Researcher: The target is a stress-response A/B barrel domain-containing protein from Pseudomonadota: MTGPVRHIVMWRVGGDTREARAAARLKVKRAFEGLRGRVRGLTHVEVGIDISDVDYACDVVLVSEFETQADLEAYATHPEHLRVRQELGDLRIARFQVDYVAEPAASPALEPDRASRGELFAGA

The starting design is a 68-residue minibinder: NLEEVVEGMSDDEIIAFLEAYLESLAKLYRYIQKTGDGGAASLRALNKIEKEYLAAYDLAEEVKRRKK

Computed backbone of the complex, before any changes:
Amino acid sequence: MTGPVRHIVMWRVGGDTREARAAARLKVKRAFEGLRGRVRGLTHVEVGIDISDVDYACDVVLVSEFETQADLEAYATHPEHLRVRQELGDLRIARFQVDYVAEPAASPALEPDRASRGELFAGA
Amino acid sequence: NLEEVVEGMSDDEIIAFLEAYLESLAKLYRYIQKTGDGGAASLRALNKIEKEYLAAYDLAEEVKRRKK
Repeated sequence: MTGPVRHIVMWRVGGDTREARAAARLKVKRAFEGLRGRVRGLTHVEVGIDISDVDYACDVVLVSEFETQADLEAYATHPEHLRVRQELGDLRIARFQVDYVAEPAASPALEPDRASRGELFAGA
Repeated sequence: NLEEVVEGMSDDEIIAFLEAYLESLAKLYRYIQKTGDGGAASLRALNKIEKEYLAAYDLAEEVKRRKK
């Protein structure tokens, strides 16, 4: 029933040029990944930068995990988190978000479904 | 600014005032989170509250340290 909570956030960033936008993407990545080890219950933090460049893509995705829902709720007003957000300022980030309870860790190797050829491995 | 607002208060009064203020800011922050659409205006509103929250938090922590 319970498990770690994953906090997944996608943003769009502003920028009048391709170079400004690329710099903004990297700034978001560095700022949030700098929270590693500084927030109670934050056990995983990674920011991915989009490589697709399709018109409907966001610029960056935060992939994070917290030990508990309470840790995630405390994160909202955590001073280190707020300092990161102030550093990023008005990058005009559109925000999209999913929070969910993580599934138990999947086995490192999954047996193929030998009885059915259309089935894919269960992933983590 | 917060330093002018708390001028003349004792350290205990300053801490009590700032902790009540932080609670009010957190409620406003959550309200904007619930009612916002994730767009630029909504995000700017959150950023303004965050700035005020940090200012109050930093001052409260400073006052707590000097009491020790």

How does it sit?

Modeller: Mainly through its third helix. The binder's Glu50, Tyr53, Leu54, Tyr57 and Asp58 meet a target helix spanning Thr77 to Gln86. Its Arg44 and Asn47 reach the following target loop, and its Gly38 and Leu43 meet the strand at Ile93 to Arg95. All structures and binding changes here are computed predictions, not laboratory measurements.

Researcher: What does serine in place of the binder's Asn47 do? The asparagine hydrogen-bonds to the target's Gln86, Gly89 and Asp90.

Modeller: Predicted binding is improved, and this becomes the baseline. Serine bonds only to Gln86, while the binder's Ala26 and Tyr29 settle against the target's Thr77 and Leu43 loses some strand contact. The smaller residue may let the binder reseat.

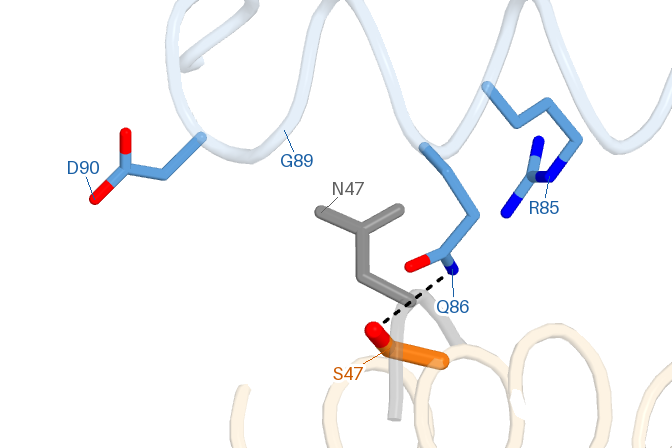
Serine in place of Asn47 near Gln86, Gly89 and Asp90, with the old side chain gray, the new orange and target residues blue. In every panel, a dashed line is a polar contact in that particular model; the description keeps to bonds found in a majority of the models.

Researcher: And leucine in place of Tyr21, in the second helix, with no stable target contact?

Modeller: That mutant ranks lower. Leucine makes none either, so the contacts don't explain it.

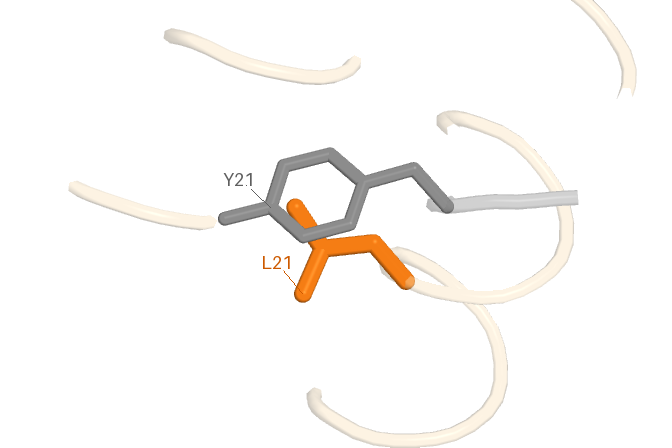
Leucine in place of Tyr21, with no target residue close enough to draw.

Researcher: Asp58 forms a salt bridge with the target's Arg83. What about glutamate in its place?

Modeller: The predicted effect is negative. The bridge survives, but Ala26 comes off the target's Thr77. Perhaps the longer side chain shifts the binder.

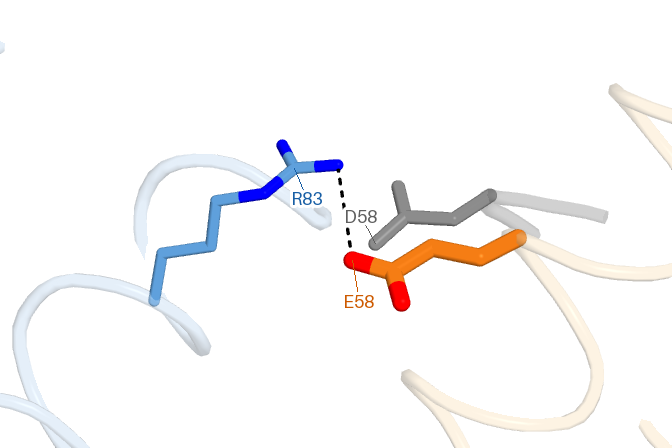
Glutamate in place of Asp58, beside the target's Arg83.

Researcher: Take lysine in place of Arg30, arginine in place of Ala40, leucine in place of Ser47 and alanine in place of Glu62. Arg30 grazes the target's Thr77, Ser47 bonds to Gln86, and the others have no regular contact.

Modeller: This is a better predicted binder, and all four changes carry forward. Arg40 lies against the target's Ile93, bonding backbone to backbone, and Leu47 covers Gln86 and Gly89. Lys30 and Ala62 stay clear. Leu43 regains its strand contacts and Arg44 forms a salt bridge with the target's Asp90, though Ala26 and Tyr29 no longer pack against Thr77. A closer fit along the loop and strand may be responsible, but this mutant can't credit any single change.

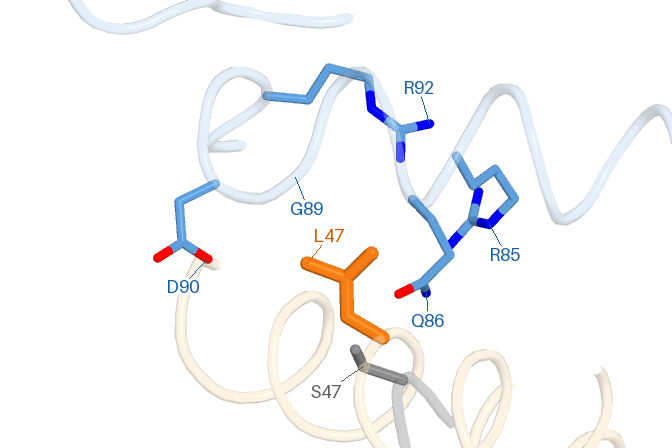
Leucine in place of Ser47, with the target's Gln86, Gly89 and Asp90.

Researcher: On this baseline, how does glutamate in place of Asp58 fare? Aspartate still pairs with Arg83.

Modeller: Again it ranks lower, with the bridge intact. No other contact is lost this time, so the Ala26 shift can't be the whole explanation. Aspartate's shorter reach may simply suit the spacing.

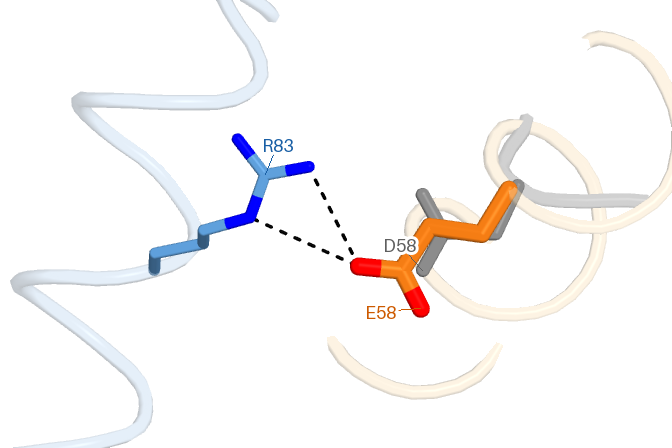
Glutamate in place of Asp58, facing the target's Arg83.

Researcher: What about histidine in place of Glu50, which rests on the target's Leu82 and Arg85 and forms a salt bridge with that arginine?

Modeller: Predicted binding is sharply reduced, and no reliable pose emerges. Histidine lacks the negative charge and puts a rigid ring where a flexible chain lay, so both pairing and fit probably suffer.

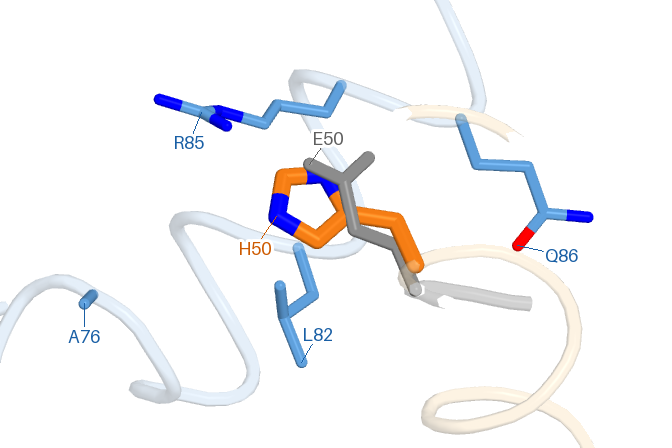
Histidine in place of Glu50, near the target's Leu82, Arg85 and Gln86.

Researcher: Consider arginine in place of Ala26, tyrosine in place of both Lys51 and Leu54, and phenylalanine in place of Tyr57. On the target, Ala26 brushes Thr77, Lys51 brushes Gln86, Leu54 nestles against Pro79, Leu82 and Arg83, and Tyr57 rests on Pro79.

Modeller: The mutant is a much poorer predicted binder, with an uncertain placement. A ring at 54 could crowd the target helix, but the changes can't be separated.

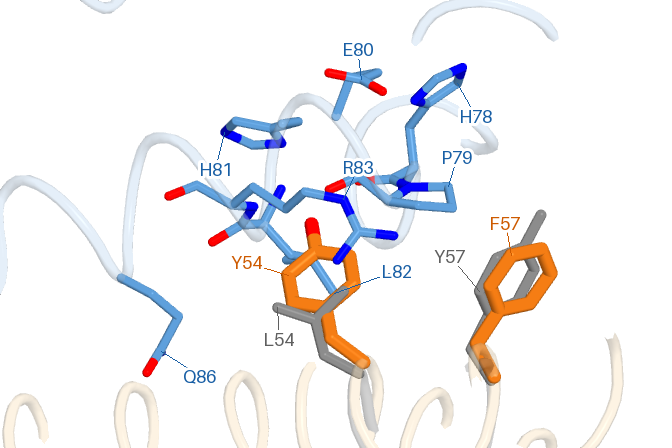
Tyrosine in place of Leu54 and phenylalanine in place of Tyr57, overlaid on the earlier pose near the target's Pro79, Leu82 and Arg83.

Researcher: And leucine in place of Tyr29? In the baseline, this second-helix tyrosine hydrogen-bonds to the target's Arg85.

Modeller: Predicted binding is greatly improved, making this the baseline. Leucine only skims the target's Thr77, and the binder's Lys51 now leans on Gln86. The hydrogen bond is evidently dispensable. Removing the bulky ring may let the third helix seat better, though the contacts alone hardly explain so large a gain.

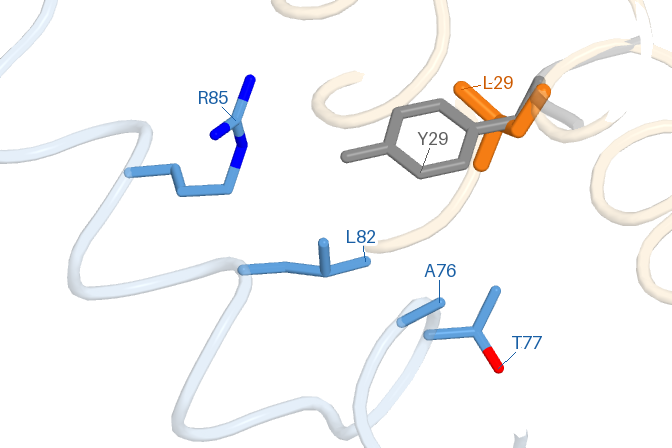
Leucine in place of Tyr29, near the target's Thr77, Leu82 and Arg85.

Researcher: What happens with valine in place of Gly38, tyrosine in place of Leu43, threonine in place of Lys51 and methionine in place of Tyr57? Gly38 bonds backbone to backbone with the target's Arg95, Leu43 covers Ile93 to Arg95, Lys51 meets Gln86, and Tyr57 meets Pro79.

Modeller: It ranks far lower, without a trustworthy pose. Valine may restrict the loop, or tyrosine may be too large against the strand, but neither is tested alone.

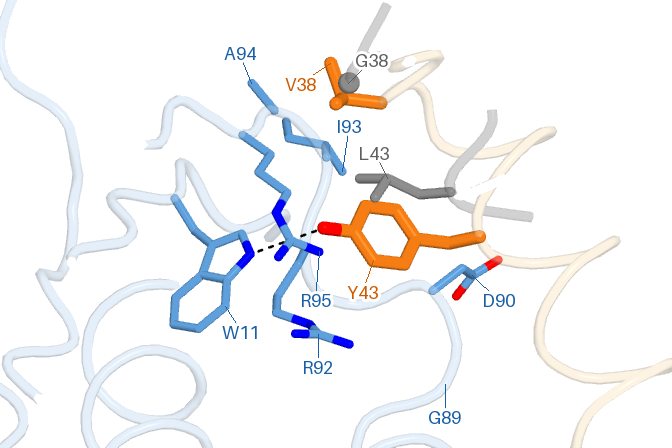
Tyrosine in place of Leu43 and valine in place of Gly38, by the target's Ile93, Ala94 and Arg95.

Researcher: Suppose we have valine in place of Ala26, arginine in place of Gly38, phenylalanine in place of Leu47 and proline in place of Leu54. Ala26 grazes Thr77, Gly38 bonds to Arg95, Leu47 lies on Arg85 and Gly89 with a backbone bond to Gln86, and Leu54 sits against the target helix.

Modeller: The predicted effect is strongly negative, and the arrangement is unresolved. Proline tends to break helices, so it is one suspect among the changes.

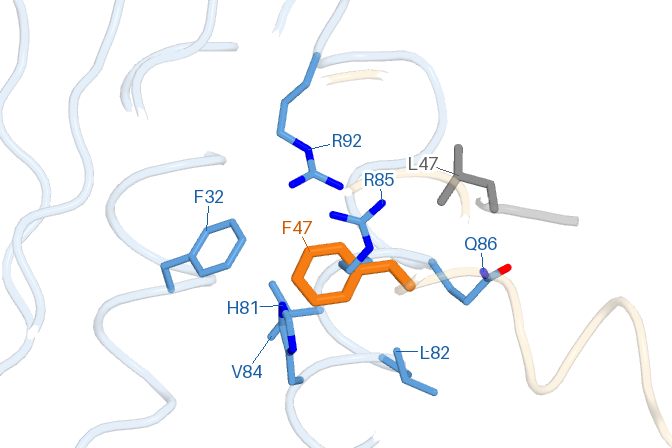
Phenylalanine in place of Leu47, overlaid on the earlier pose near the target's Arg85 and Gln86.

Researcher: How about alanine in place of Gly39, a loop residue only lightly touching the target's Ile93?

Modeller: That is a poorer predicted binder. The backbone bonds from Gly38 to Arg95 and from Arg40 to Ile93 disappear, and Leu43 leaves Ile93. Arg40 and Leu43 contact the target's Asp90 instead. Glycine probably permits a turn that lines the backbone up with the strand.

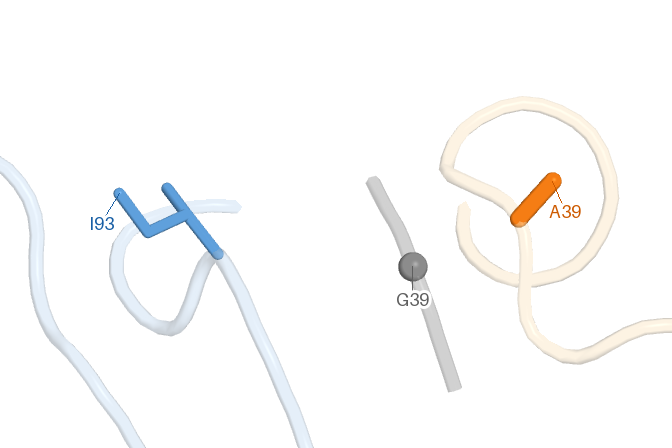
Alanine in place of Gly39, beside the target's Ile93.

Researcher: And glutamine in place of Lys68, at the binder's tip, with no lasting target contact?

Modeller: Predicted binding is essentially unchanged, and lysine stays. Glutamine doesn't engage the target either.

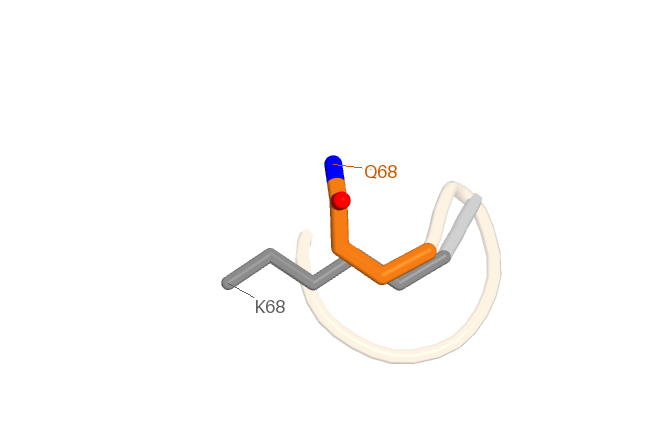
Glutamine in place of Lys68, with no target residue nearby.

Researcher: Tyrosine in place of Phe17, in the second helix and off the interface?

Modeller: It ranks about the same, so the baseline stands. The added hydroxyl finds no partner on the target.

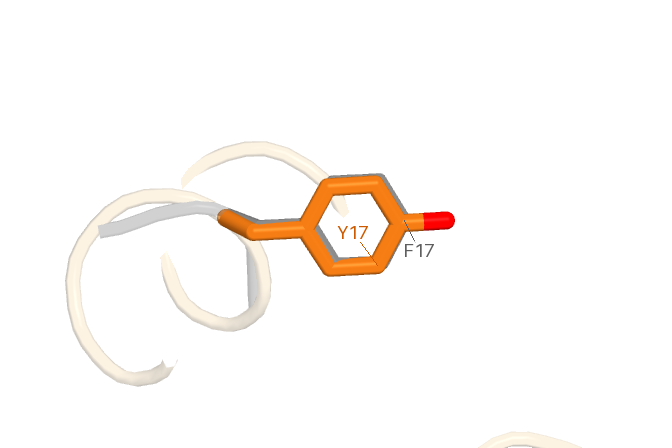
Tyrosine in place of Phe17, with no target residue in view.

Researcher: What of methionine in place of Arg40, aspartate in place of both Glu50 and Leu54, and histidine in place of Tyr53? Arg40 holds the target's Ile93, Glu50 pairs with Arg85, Tyr53 rests on Thr77 and Leu82, and Leu54 on Pro79, Leu82 and Arg83.

Modeller: Predicted binding is heavily reduced, with no dependable pose. Charge against the nonpolar Pro79 and Leu82 is likely costly, and a shorter acid at 50 may miss Arg85. Their shares are unknown.

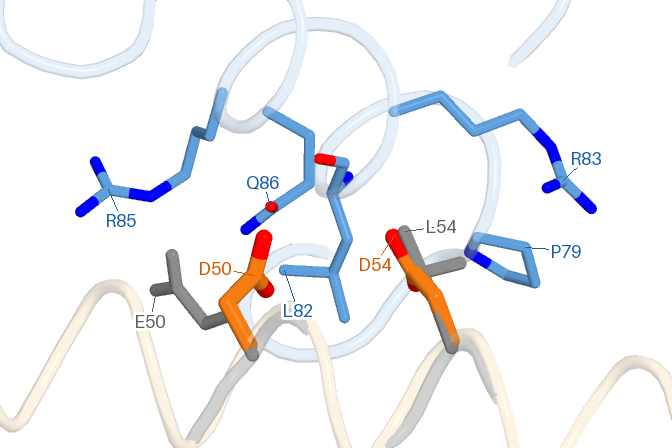
Aspartate in place of Leu54 and Glu50, overlaid on the earlier pose near the target's Pro79, Leu82 and Arg85.

Researcher: Alanine in place of Glu7, in a loop that doesn't engage the target?

Modeller: The predicted effect is neutral, and glutamate stays. Alanine is also out of contact.

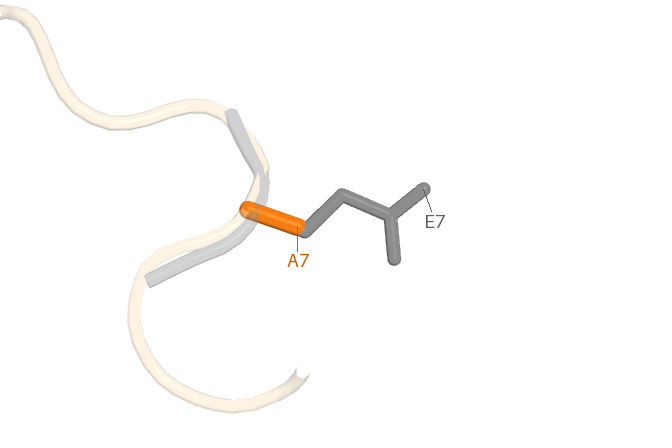
Alanine in place of Glu7, with no target residue within range.

Researcher: Now take glutamine in place of Arg40, valine in place of Leu47, aspartate in place of Glu50 and phenylalanine in place of Leu54. The old residues meet the target around Ile93, Gly89, Arg85 and Leu82, respectively.

Modeller: This mutant ranks much lower and can't be placed with confidence. Shorter side chains at 47 and 50 and a bulkier one at 54 plausibly spoil the fit, with no single culprit identifiable.

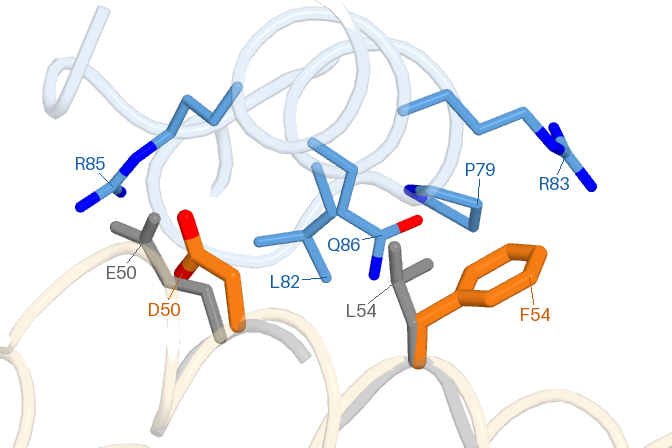
Aspartate in place of Glu50 and phenylalanine in place of Leu54, near the target's Leu82, Arg83 and Arg85.

Researcher: What about serine in place of Leu47 alone? Leucine lies against the target's Arg85 and Gly89 and bonds through its backbone to Gln86.

Modeller: Predicted binding is reduced. The backbone bond remains, but the packing goes. That suggests leucine's side chain contributes in its own right, at least on this baseline.

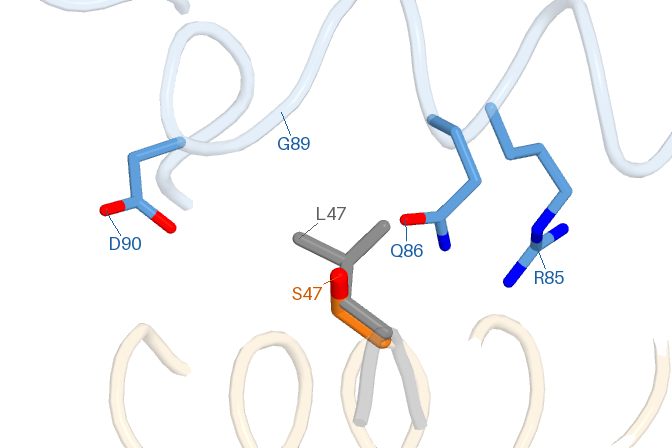
Serine in place of Leu47, near the target's Arg85, Gln86 and Gly89.

Researcher: And lysine in place of Ala45, on the third helix but without a target partner?

Modeller: Predicted binding is about level, so alanine stays. Lysine finds no partner either, presumably facing away.

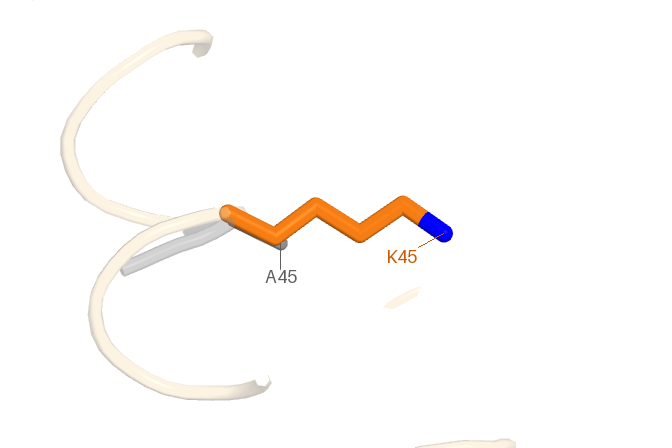
Lysine in place of Ala45, with no target residue drawn.

Researcher: Methionine in place of Leu47, the residue against Arg85, Gln86 and Gly89?

Modeller: The predicted effect is negative. Methionine keeps the Gln86 bond and Gly89 contact but loses Arg85. Since serine also ranks above asparagine, size alone doesn't order this position, and leucine's branched shape may just fit best.

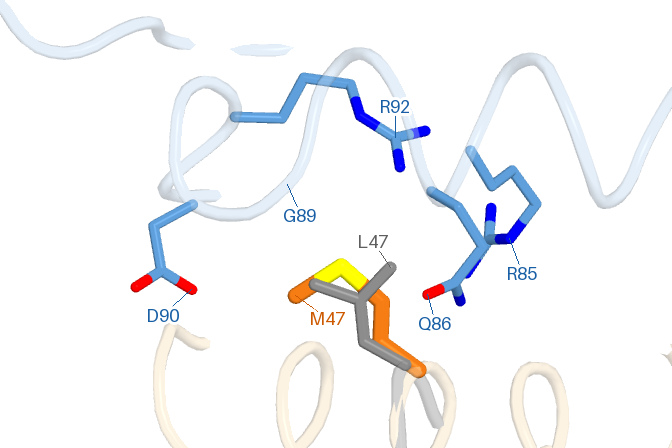
Methionine in place of Leu47, near the target's Arg85, Gln86 and Gly89.

Researcher: Which design is best overall?

Modeller: The one carrying Leu29, Lys30, Arg40, Leu47 and Ala62: NLEEVVEGMSDDEIIAFLEAYLESLAKLLKYIQKTGDGGRASLRALLKIEKEYLAAYDLAEAVKRRKK

It is a far better predicted binder than the start, with a confidently modelled interface.

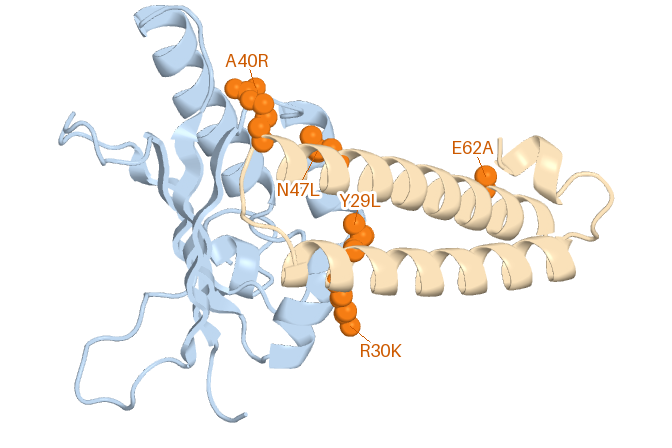
The final complex, with the target pale blue, the binder pale orange and side chains differing from the start as orange spheres.

Researcher: What does this target want from a binder?

Modeller: The predictions favor a helix with glutamate at 50 for the target's Arg85, aspartate at 58 for Arg83, and leucine at 47 against Arg85 and Gly89. Alongside it, leucine at 29 is much preferred to tyrosine. Glycine at 39 appears to let binder residues 38 and 40 bond through their backbones to the target's Arg95 and Ile93.

The modelled interface also uses Tyr53, Leu54 and Tyr57 over the target's Thr77, Pro79 and Leu82, with Leu43 on the strand, Arg44 at Asp90 and Lys51 at Gln86. None of these binder residues is changed alone, so their individual needs are less certain.

The predictions argue against histidine at 50, glutamate at 58, alanine at 39, leucine at 21, serine or methionine replacing Leu47, and reworking several of the established contact residues at once.